Side-chain replacements in a nanobody directed at a Vibrio TolA-domain protein

The starting design was a 121-residue nanobody, modelled against a cell envelope integrity TolA C-terminal domain-containing protein from Vibrio mediterranei. All structures and binding outcomes here were computed, and none was measured.

Target sequence: MRSIFFVALLIVSHSVSSQLESVESDVVKFGTIYTLIITNQLNVRGKYNGQNCKINLRLMDAGLNMQVKGVNIIDGFPSPHNTLCREALKVIASLEGLPKSDSAEVNSLLTNLNLTIVPE

Starting nanobody: QVQLVESGGGLVQAGGSLRLSCAASGYTDSILKVGWFRQAPGKEREGVAAMDTGSGSTLYADSVKGRFTISRDKGKNTVYLQMDSLKPEDTATYYCAALARESSSRIDLHWGQGTQVTVSS

The two are predicted to dock like this:
């Protein structure tokens, strides 16, 4: 009886841990996708060397995709007023929408993200 | 600060038409994008139509393409949603929204109060 109960607890515990890791992994994946979409639309050649921009991106689930609800600069190097930050806000304002997960749980966690934009 | 006021909602029979208006006031030059969203009871809010105020480029939800048209009158700071061939599933509260620059470091979406559209079968 001890061995069967212990195995059942391990299976349940492992399953719960795997679901939490999957949700967290998916949130990181979509955050990376969003950062890539933004950086791909930025004109970065030679203009942003050594800069970065930390943003707070607020999204809403609009059915087919995630829509921008807001964005603000958190910080930036050498300054939050640098050119990369200014151009990043322009790109974000022009987005038609961002991809969303098939999981409502993941999408609820995608509504408020802190992203670091760096030139590639 | 941008304020948005919708009007033109009401009750209409299936197959009918309505035209929604959204009057913008305040710092209207800061508006980068305007659009319409809708929310039916018990459902999530969904995007319906959007327009970039610089380029004039438009985008529509697949469910309304060919039936709804977004337009703008720059002189009156007014955005319209012409809704034709209305269906019962179009029944919702419709919200005007504007994505506006608040400062050099901040952009936010502003909402109207909403106007009810009810399409009877």
């Amino acid at each position: 009886m001890r061995s069967i109960f212990f195995v059942a607890l391990l299976i349940v515990s492992h399953s719960v841990s795997s679901q939490l890791e999957s949700v967290e992994s998916d949130v990181v994946k979509f955050g990376t996708i969003y950062t890539l979409i933004i950086t791909n639309q930025l004109n970065v050649r030679g203009k942003y060397n050594g800069q970065n921009c930390k943003i707070n991106l607020r999204l809403m689930d609009a059915g087919l995709n995630m829509q921008v609800k807001g964005v603000n600069i958190i910080d930036g190097f050498p300054s939050p007023h640098n050119t990369l930050c200014r151009e990043a806000l322009k790109v974000i304002a022009s987005l038609e929408g961002l991809p969303k997960s098939d999981s409502a749980e993941v999408n609820s966690l995608l509504t408020n993200l802190n992203l670091t934009i760096v030139p590639e | 600060q941008v304020q948005l006021v919708e009007s033109g909602g009401g009750l209409v029979q299936a197959g009918g038409s309505l035209r929604l208006s959204c009057a913008a006031s305040g710092y209207t030059d800061s508006i980068l994008k305007v659009g319409w969203f809708r929310q039916a009871p018990g459902k999530e809010r969904e995007g319906v139509a959007a327009m970039d105020t610089g380029s004039g480029s438009t985008l529509y939800a697949d469910s309304v393409k060919g039936r709804f048209t977004i337009s703008r009158d720059k002189g009156k700071n007014t955005v319209y949603l012409q809704m034709d061939s209305l269906k019962p599933e179009d029944t919702a509260t419709y919200y005007c929204a504007a994505l506006a620059r608040e400062s050099s470091s901040r952009i936010d979406l502003h909402w109207g109060q909403g106007t009810q559209v009810t399409v009877s079968s």

Residues are numbered sequentially along each chain, not by an antibody convention. The binder's CDR3 lay alongside a target strand, with binder S105, I107 and L109 making main-chain hydrogen bonds to target I73, V71 and K69, respectively. Between them, binder R106 rested on target N72, near the like-charged target R58, which formed a salt bridge with binder D108. Binder L32, L99 and I107 reached a target helix carrying L89 and A93, while binder F37, L109 and W111 gathered around target M60. Binder K33, G47 and L59 met target loops at L95, A62 and E96. This design was the first running best, and each variant was made from the running best of its time.

1. L109H was evaluated for its effect on binding, and the prediction was strongly unfavorable. The leucine had lain against target M60 and K69 while its main chain bonded to K69. With histidine, the nanobody could not be placed reliably. A polar, rigid ring probably suited the nonpolar surface of methionine and the lysine's hydrocarbon stem poorly.

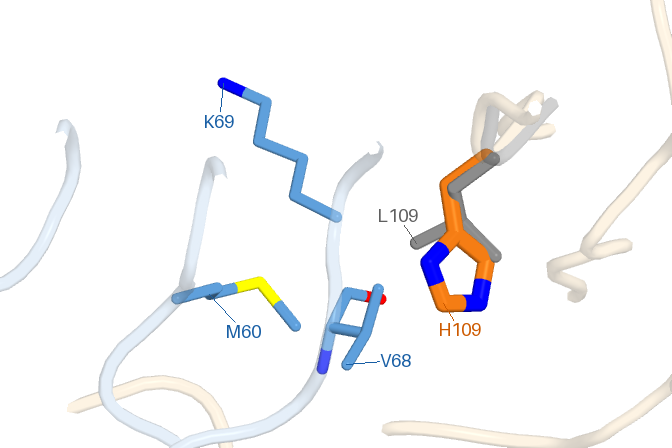
L109H beside target M60, V68 and K69, with the old side chain gray, the new one orange and target residues blue. Here and below, any dashes link polar atoms that lie close in one sampled model; the text counts only contacts that most of the models share.

2. For the variant combining L32V, S105K and I107L, the interface was predicted to bind far worse. Binder L32 had touched target A93, S105 had paired with target I73, and I107 had fitted against target V71 and L89. No dependable binding arrangement emerged. Leucine branches farther from the main chain than isoleucine and may have fitted less well, but the three replacements could not be judged separately.

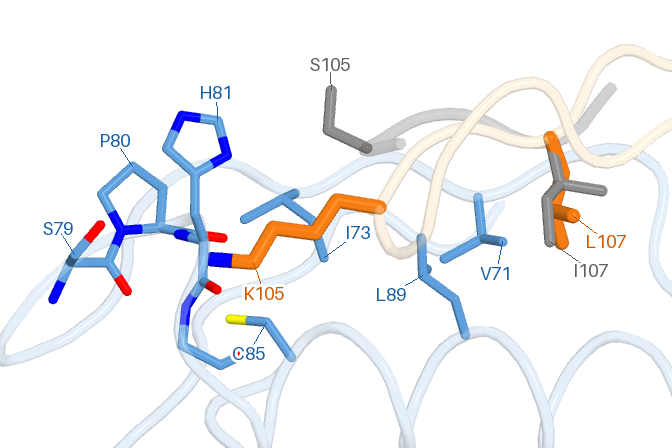
I107L and S105K laid onto the earlier design's pose, near target V71, I73, H81 and L89.

3. The variant with K33L, R101V and S104I looked, in the model, like a much worse binder than the running best. Binder R101 and S104 had only grazed the target around L89, whereas K33 had donated a hydrogen bond to the main chain of target L95. A leucine side chain cannot do this, which may help explain why the resulting complex was too uncertain to interpret.

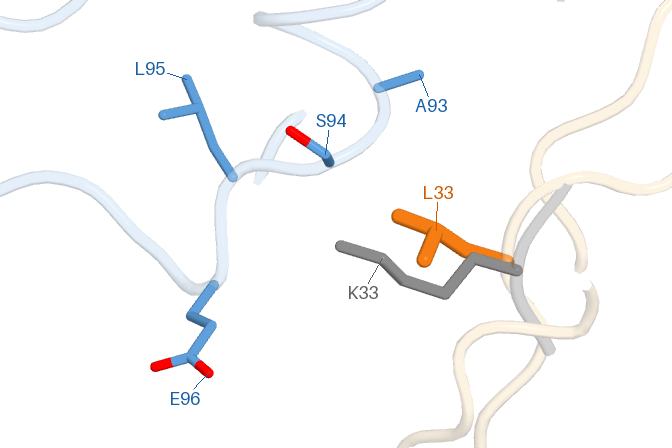
K33L laid onto the earlier design's pose, near target A93, S94, L95 and E96.

4. S105A was assessed, and the predicted effect on binding was neutral. Alanine kept both the main-chain hydrogen bond and the packing with target I73. The serine hydroxyl therefore seemed dispensable, as expected where a residue pairs through its backbone. The running best retained serine.

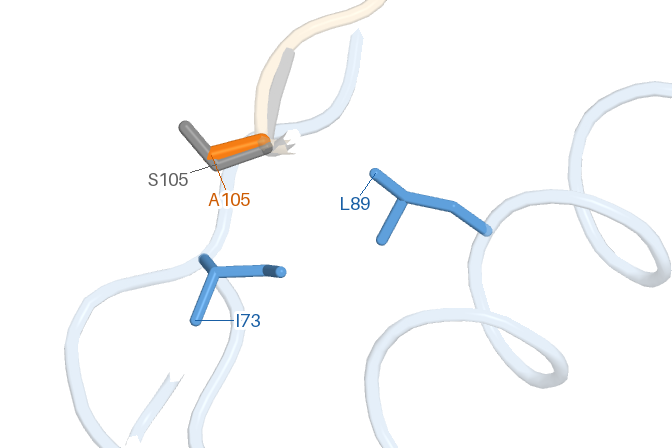
S105A with target I73 and L89.

5. With L32H in CDR1, the interface was predicted to bind about as well as before. Histidine sat against target A93 as leucine had. Binder K33 gained hydrogen bonds to target Q67 and the main chain of E96, while binder L59 lost contact with E96 and binder L109 with target M60. These shifts may have offset one another, and the replacement was not kept.

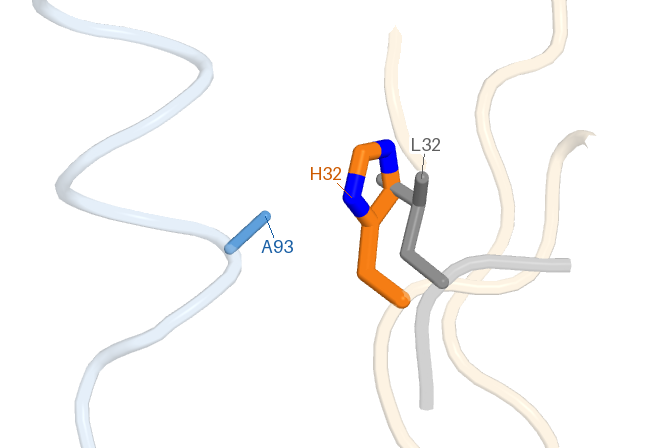
L32H with target A93.

6. The variant with R106T, D108Q and L109I looked far weaker than the running best in predicted binding. The nanobody adopted a different pose: T106 had no stable partner, Q108 merely brushed target E24, and I109 lay on target L20, E21 and E24. The salt bridge to target R58 and the pairing with target K69 were gone, suggesting that this stretch of CDR3 helped hold the nanobody at its original site.

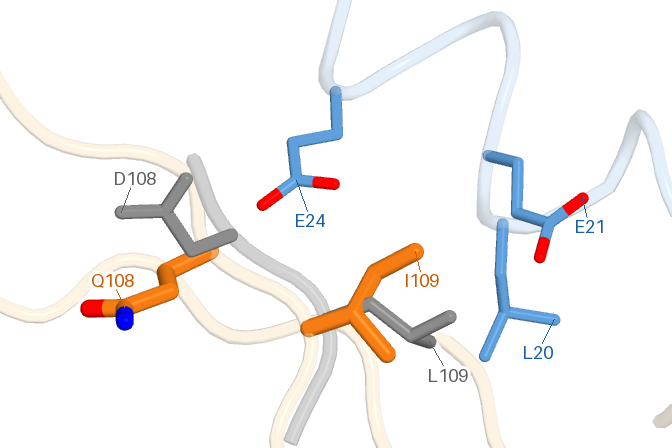
L109I and D108Q near target L20, E21 and E24, with the old binder laid onto the new pose.

7. R101Y was evaluated, and the computed verdict on binding was favorable. Like the arginine, tyrosine made only glancing contact with target L89 and K90, and binder L109 lost its contact with target M60, so the contacts did not explain the gain. Possibly an uncharged ring was a better neighbor for a leucine and a positive lysine. This variant became the running best.

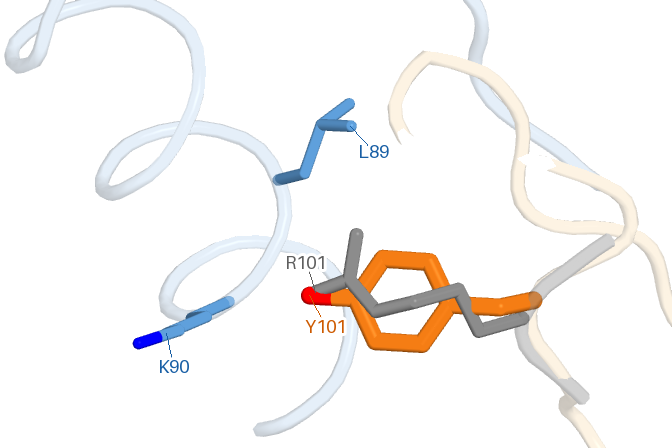
R101Y with target L89 and K90.

8. For the variant with D52E, Y101D and L109V, the interface was expected to bind much worse. Binder E52 skimmed target S94 as aspartate had, and V109 kept its contacts with target K69, but the short, charged D101 no longer reached the helix. Binder L32 also lost target A93, and binder L99 lost target V68. Thinner nonpolar packing was a plausible cause, though no single replacement could be blamed.

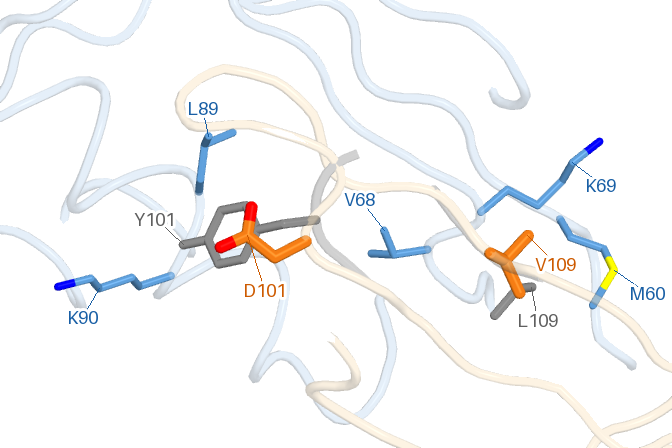
L109V and Y101D with target M60, V68, K69, L89 and K90.

9. The S103T variant looked like neither a better nor a worse binder in the prediction. Neither serine nor threonine engaged the target consistently at this CDR3 position, so the extra methyl group apparently had nothing to meet. Serine remained.

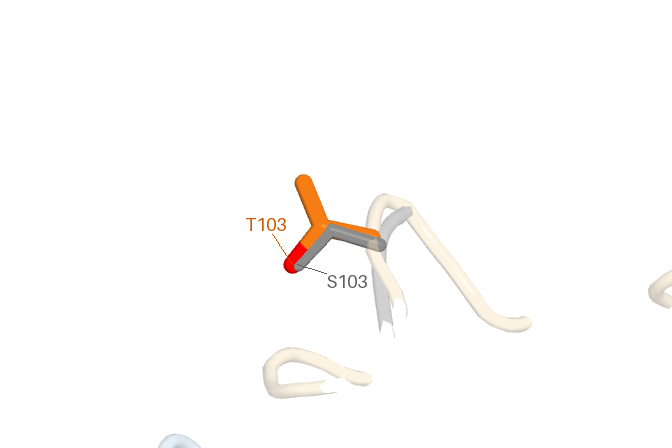
S103T, with no target residue close enough to be drawn.

10. G54A, S103T and R106Q were evaluated together, and the predicted result was neutral. Binder positions 54 and 103 stayed clear of the target. Glutamine at 106 preserved the packing on target N72 and removed the positive charge near target R58. Relieving that apparent repulsion brought no net benefit, suggesting that it had cost little. None of the three was kept.

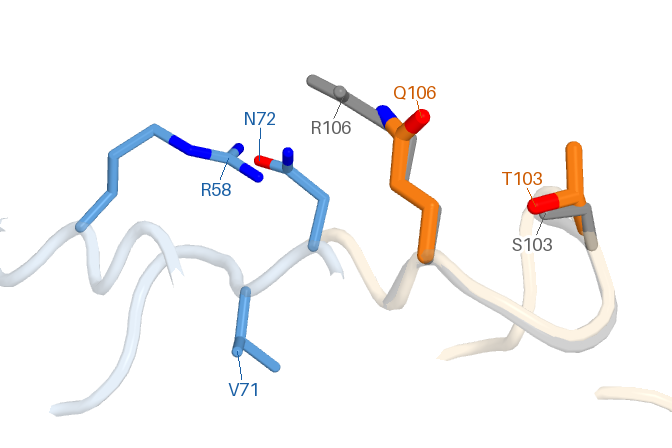
R106Q and S103T, with target R58, V71 and N72.

11. For the variant with S105M, R106Q and L109W, the modelled interface bound far worse. Binder M105 extended beyond target I73 to P80 and H81, and Q106 stayed on target N72. Binder W109 kept its contacts with target K69 and added a hydrogen bond to the main chain of target V68, but binder L99 lost its packing on V68. Since R106Q had been tolerated in variant 10, the larger side chains were the likelier culprits, with tryptophan perhaps crowding the interface.

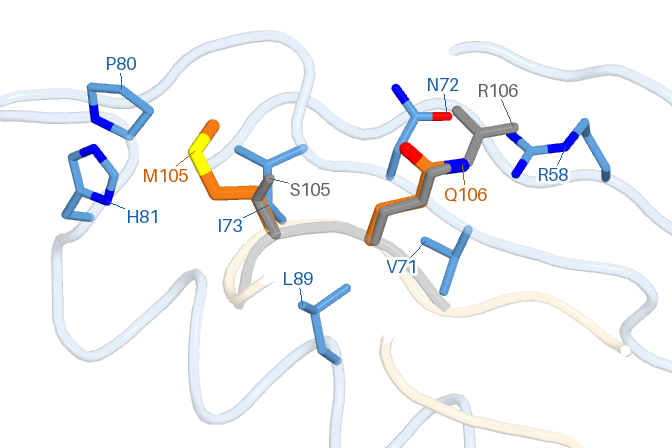
S105M and R106Q with target R58, N72, I73, P80 and H81.

12. The variant with S104V, R106T and L109N looked like a much poorer binder than the running best, according to the model. Binder V104 lightly touched target I73 as well as L89, T106 still met target N72, and N109 kept its contacts with target K69. So little change in contacts left the decline unexplained. Notably, every replacement of L109 up to this point had accompanied a large predicted loss, even when the main-chain bond survived.

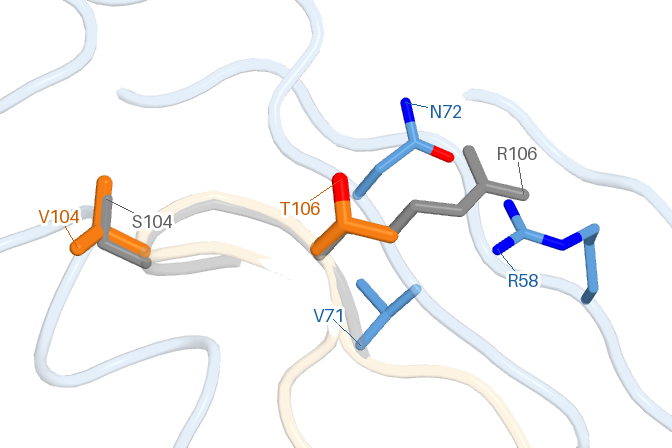
R106T and S104V, with target R58, V71 and N72.

13. D52I, L99I and S104P were assessed as a group, and the predicted effect on binding was favorable. In CDR2, isoleucine packed against target S94, which aspartate had scarcely reached. Binder I99 retained target V68 and A93, and P104 remained at the fringe of target L89. Binder I107 gained contact with A93 and framework E44 with target G63, while binder F37 lost target M60. Better nonpolar cover of the helix, or a loop stiffened by proline, could have contributed. All three replacements entered the running best.

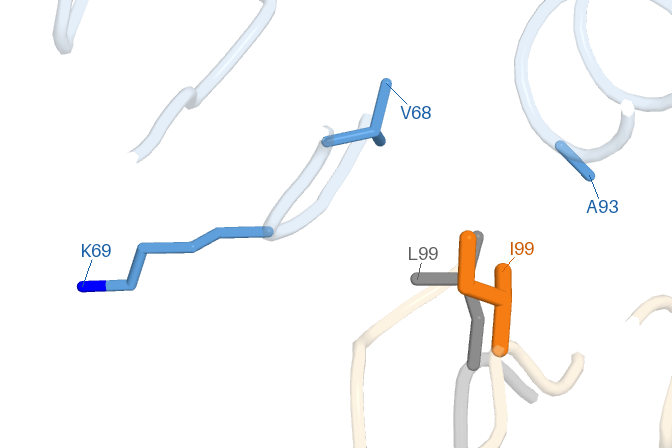
L99I with target V68, K69 and A93.

14. With V34I, S57E and S105E, the interface was predicted to bind better. Binder positions 34 and 57 had no lasting target contact before or after. Glutamate at 105 kept serine's interactions with target I73 and also reached target H81, packing against it and forming a hydrogen bond. A carboxylate is a good partner for histidine, and methionine in variant 11 had reached H81 without such a bond. This offered the most visible explanation, although S105E was not tested alone. All three were carried forward.

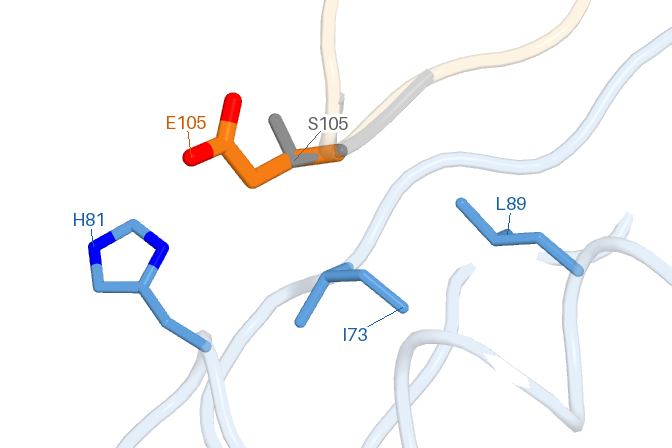
S105E with target I73, H81 and L89.

15. The variant with E105Q, R106K and I107H looked far worse than the running best in computed binding, and it yielded no trustworthy pose. The replacements removed the charge facing target H81, altered the side chain on target N72, and put a polar ring where isoleucine had nestled among target V71, L89 and A93. The last seemed the most disruptive chemically, given that nonpolar patch, but this remained an inference.

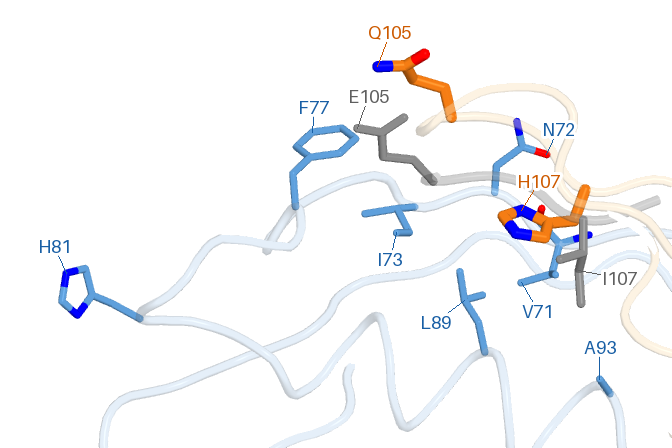
I107H and E105Q with target V71, I73, H81, L89 and A93.

16. L32M, L59F and D108R were evaluated together, and the binding prediction was unfavorable. Binder M32 touched target K90 in addition to A93, and F59 stayed on target E96. Binder R108, however, only brushed target K69 and G70, and the salt bridge with target R58 disappeared. Binder K33 also lost a hydrogen bond to the main chain of A93. Reversing the charge opposite R58 probably outweighed the added packing.

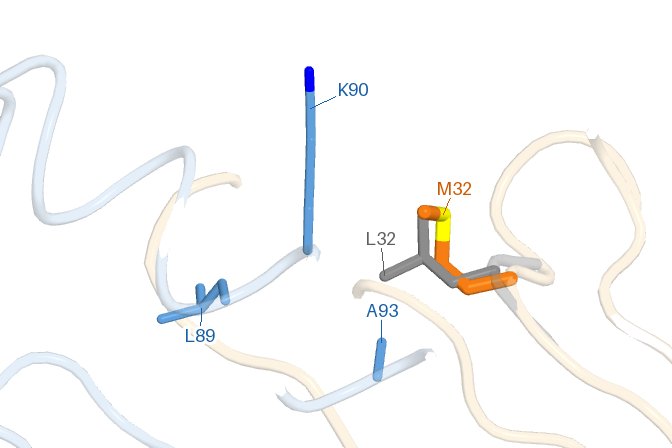
L32M with target L89, K90 and A93.

17. For the variant with R106H, D108Q and L109W, the interface was predicted to bind much worse. The original residues had engaged target N72, R58 and K69, respectively, but no credible arrangement was found for their replacements. Glutamine could not supply the negative charge, and tryptophan again added bulk at 109. Either might have unsettled the strand pairing.

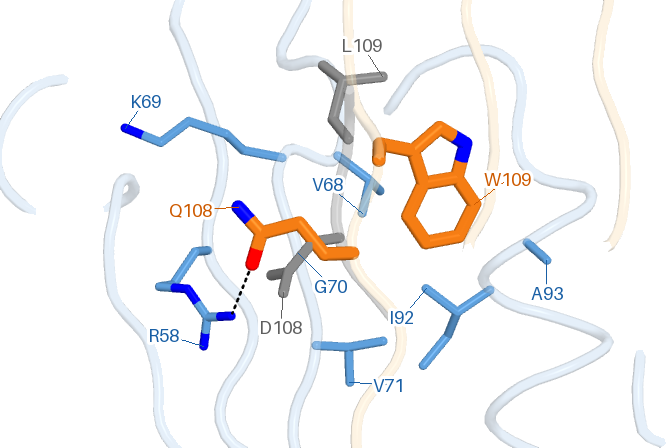
L109W and D108Q with target R58, V68, K69, G70 and V71.

18. The S103T variant, made from the updated running best, again looked no better or worse in predicted binding. The position still lacked a stable target contact, so the intervening changes had apparently given threonine no new role. Serine was retained.

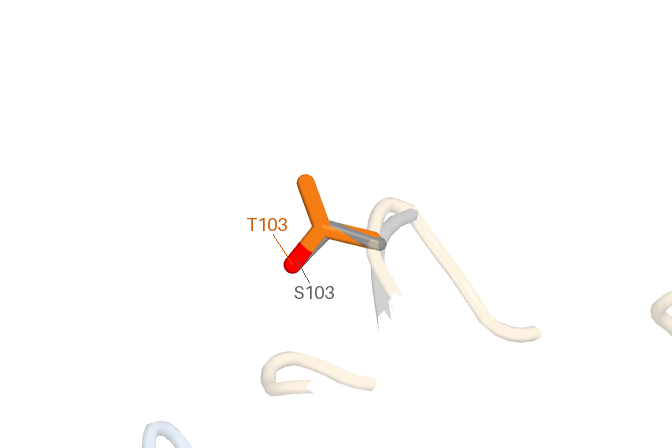
S103T, without any target residue near enough to draw.

The overall best was variant 14, carrying V34I, D52I, S57E, L99I, R101Y, S104P and S105E. It was predicted to bind far better than the start, and its interface was modelled with confidence. In this complex, binder Y101 packed on target L89, and binder F37 lay against target M60 and Q67.

Final nanobody: QVQLVESGGGLVQAGGSLRLSCAASGYTDSILKIGWFRQAPGKEREGVAAMITGSGETLYADSVKGRFTISRDKGKNTVYLQMDSLKPEDTATYYCAAIAYESPERIDLHWGQGTQVTVSS

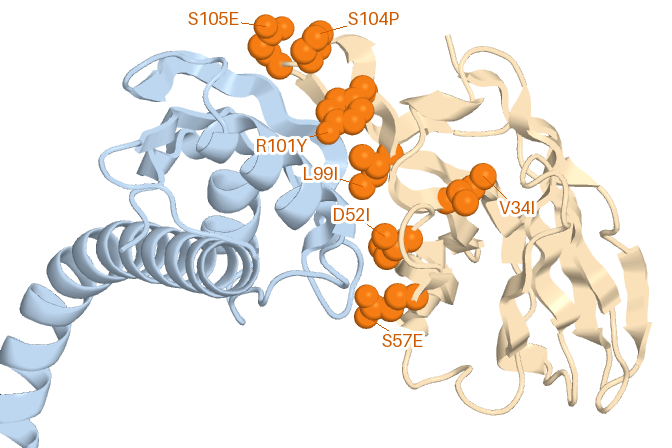
The whole final complex, with the target pale blue, the binder pale orange and side chains differing from the start shown as orange spheres.

For this target, the predictions favored a CDR3 paired through its main chain with target K69, V71 and I73. Along that stretch they favored glutamate at binder 105 facing target H81, isoleucine at 107 against target V71, L89 and A93, aspartate at 108 opposite target R58, and leucine at 109. Around the target helix they favored uncharged, largely nonpolar side chains: isoleucine at binder 52 and 99, and tyrosine at 101. Binder F37 and W111 covered target M60, and binder K33 supplied hydrogen bonds to the target main chain. Binder positions 32, 103 and 106 tolerated some change without a predicted gain.

The predictions argued against replacing binder L109 or I107, removing the negative charge at 108, or giving up the hydrogen-bond donor at 33. Only R101Y and L109H shifted predicted binding as single replacements, so the other preferences rested on grouped changes and modelled contacts and were less certain.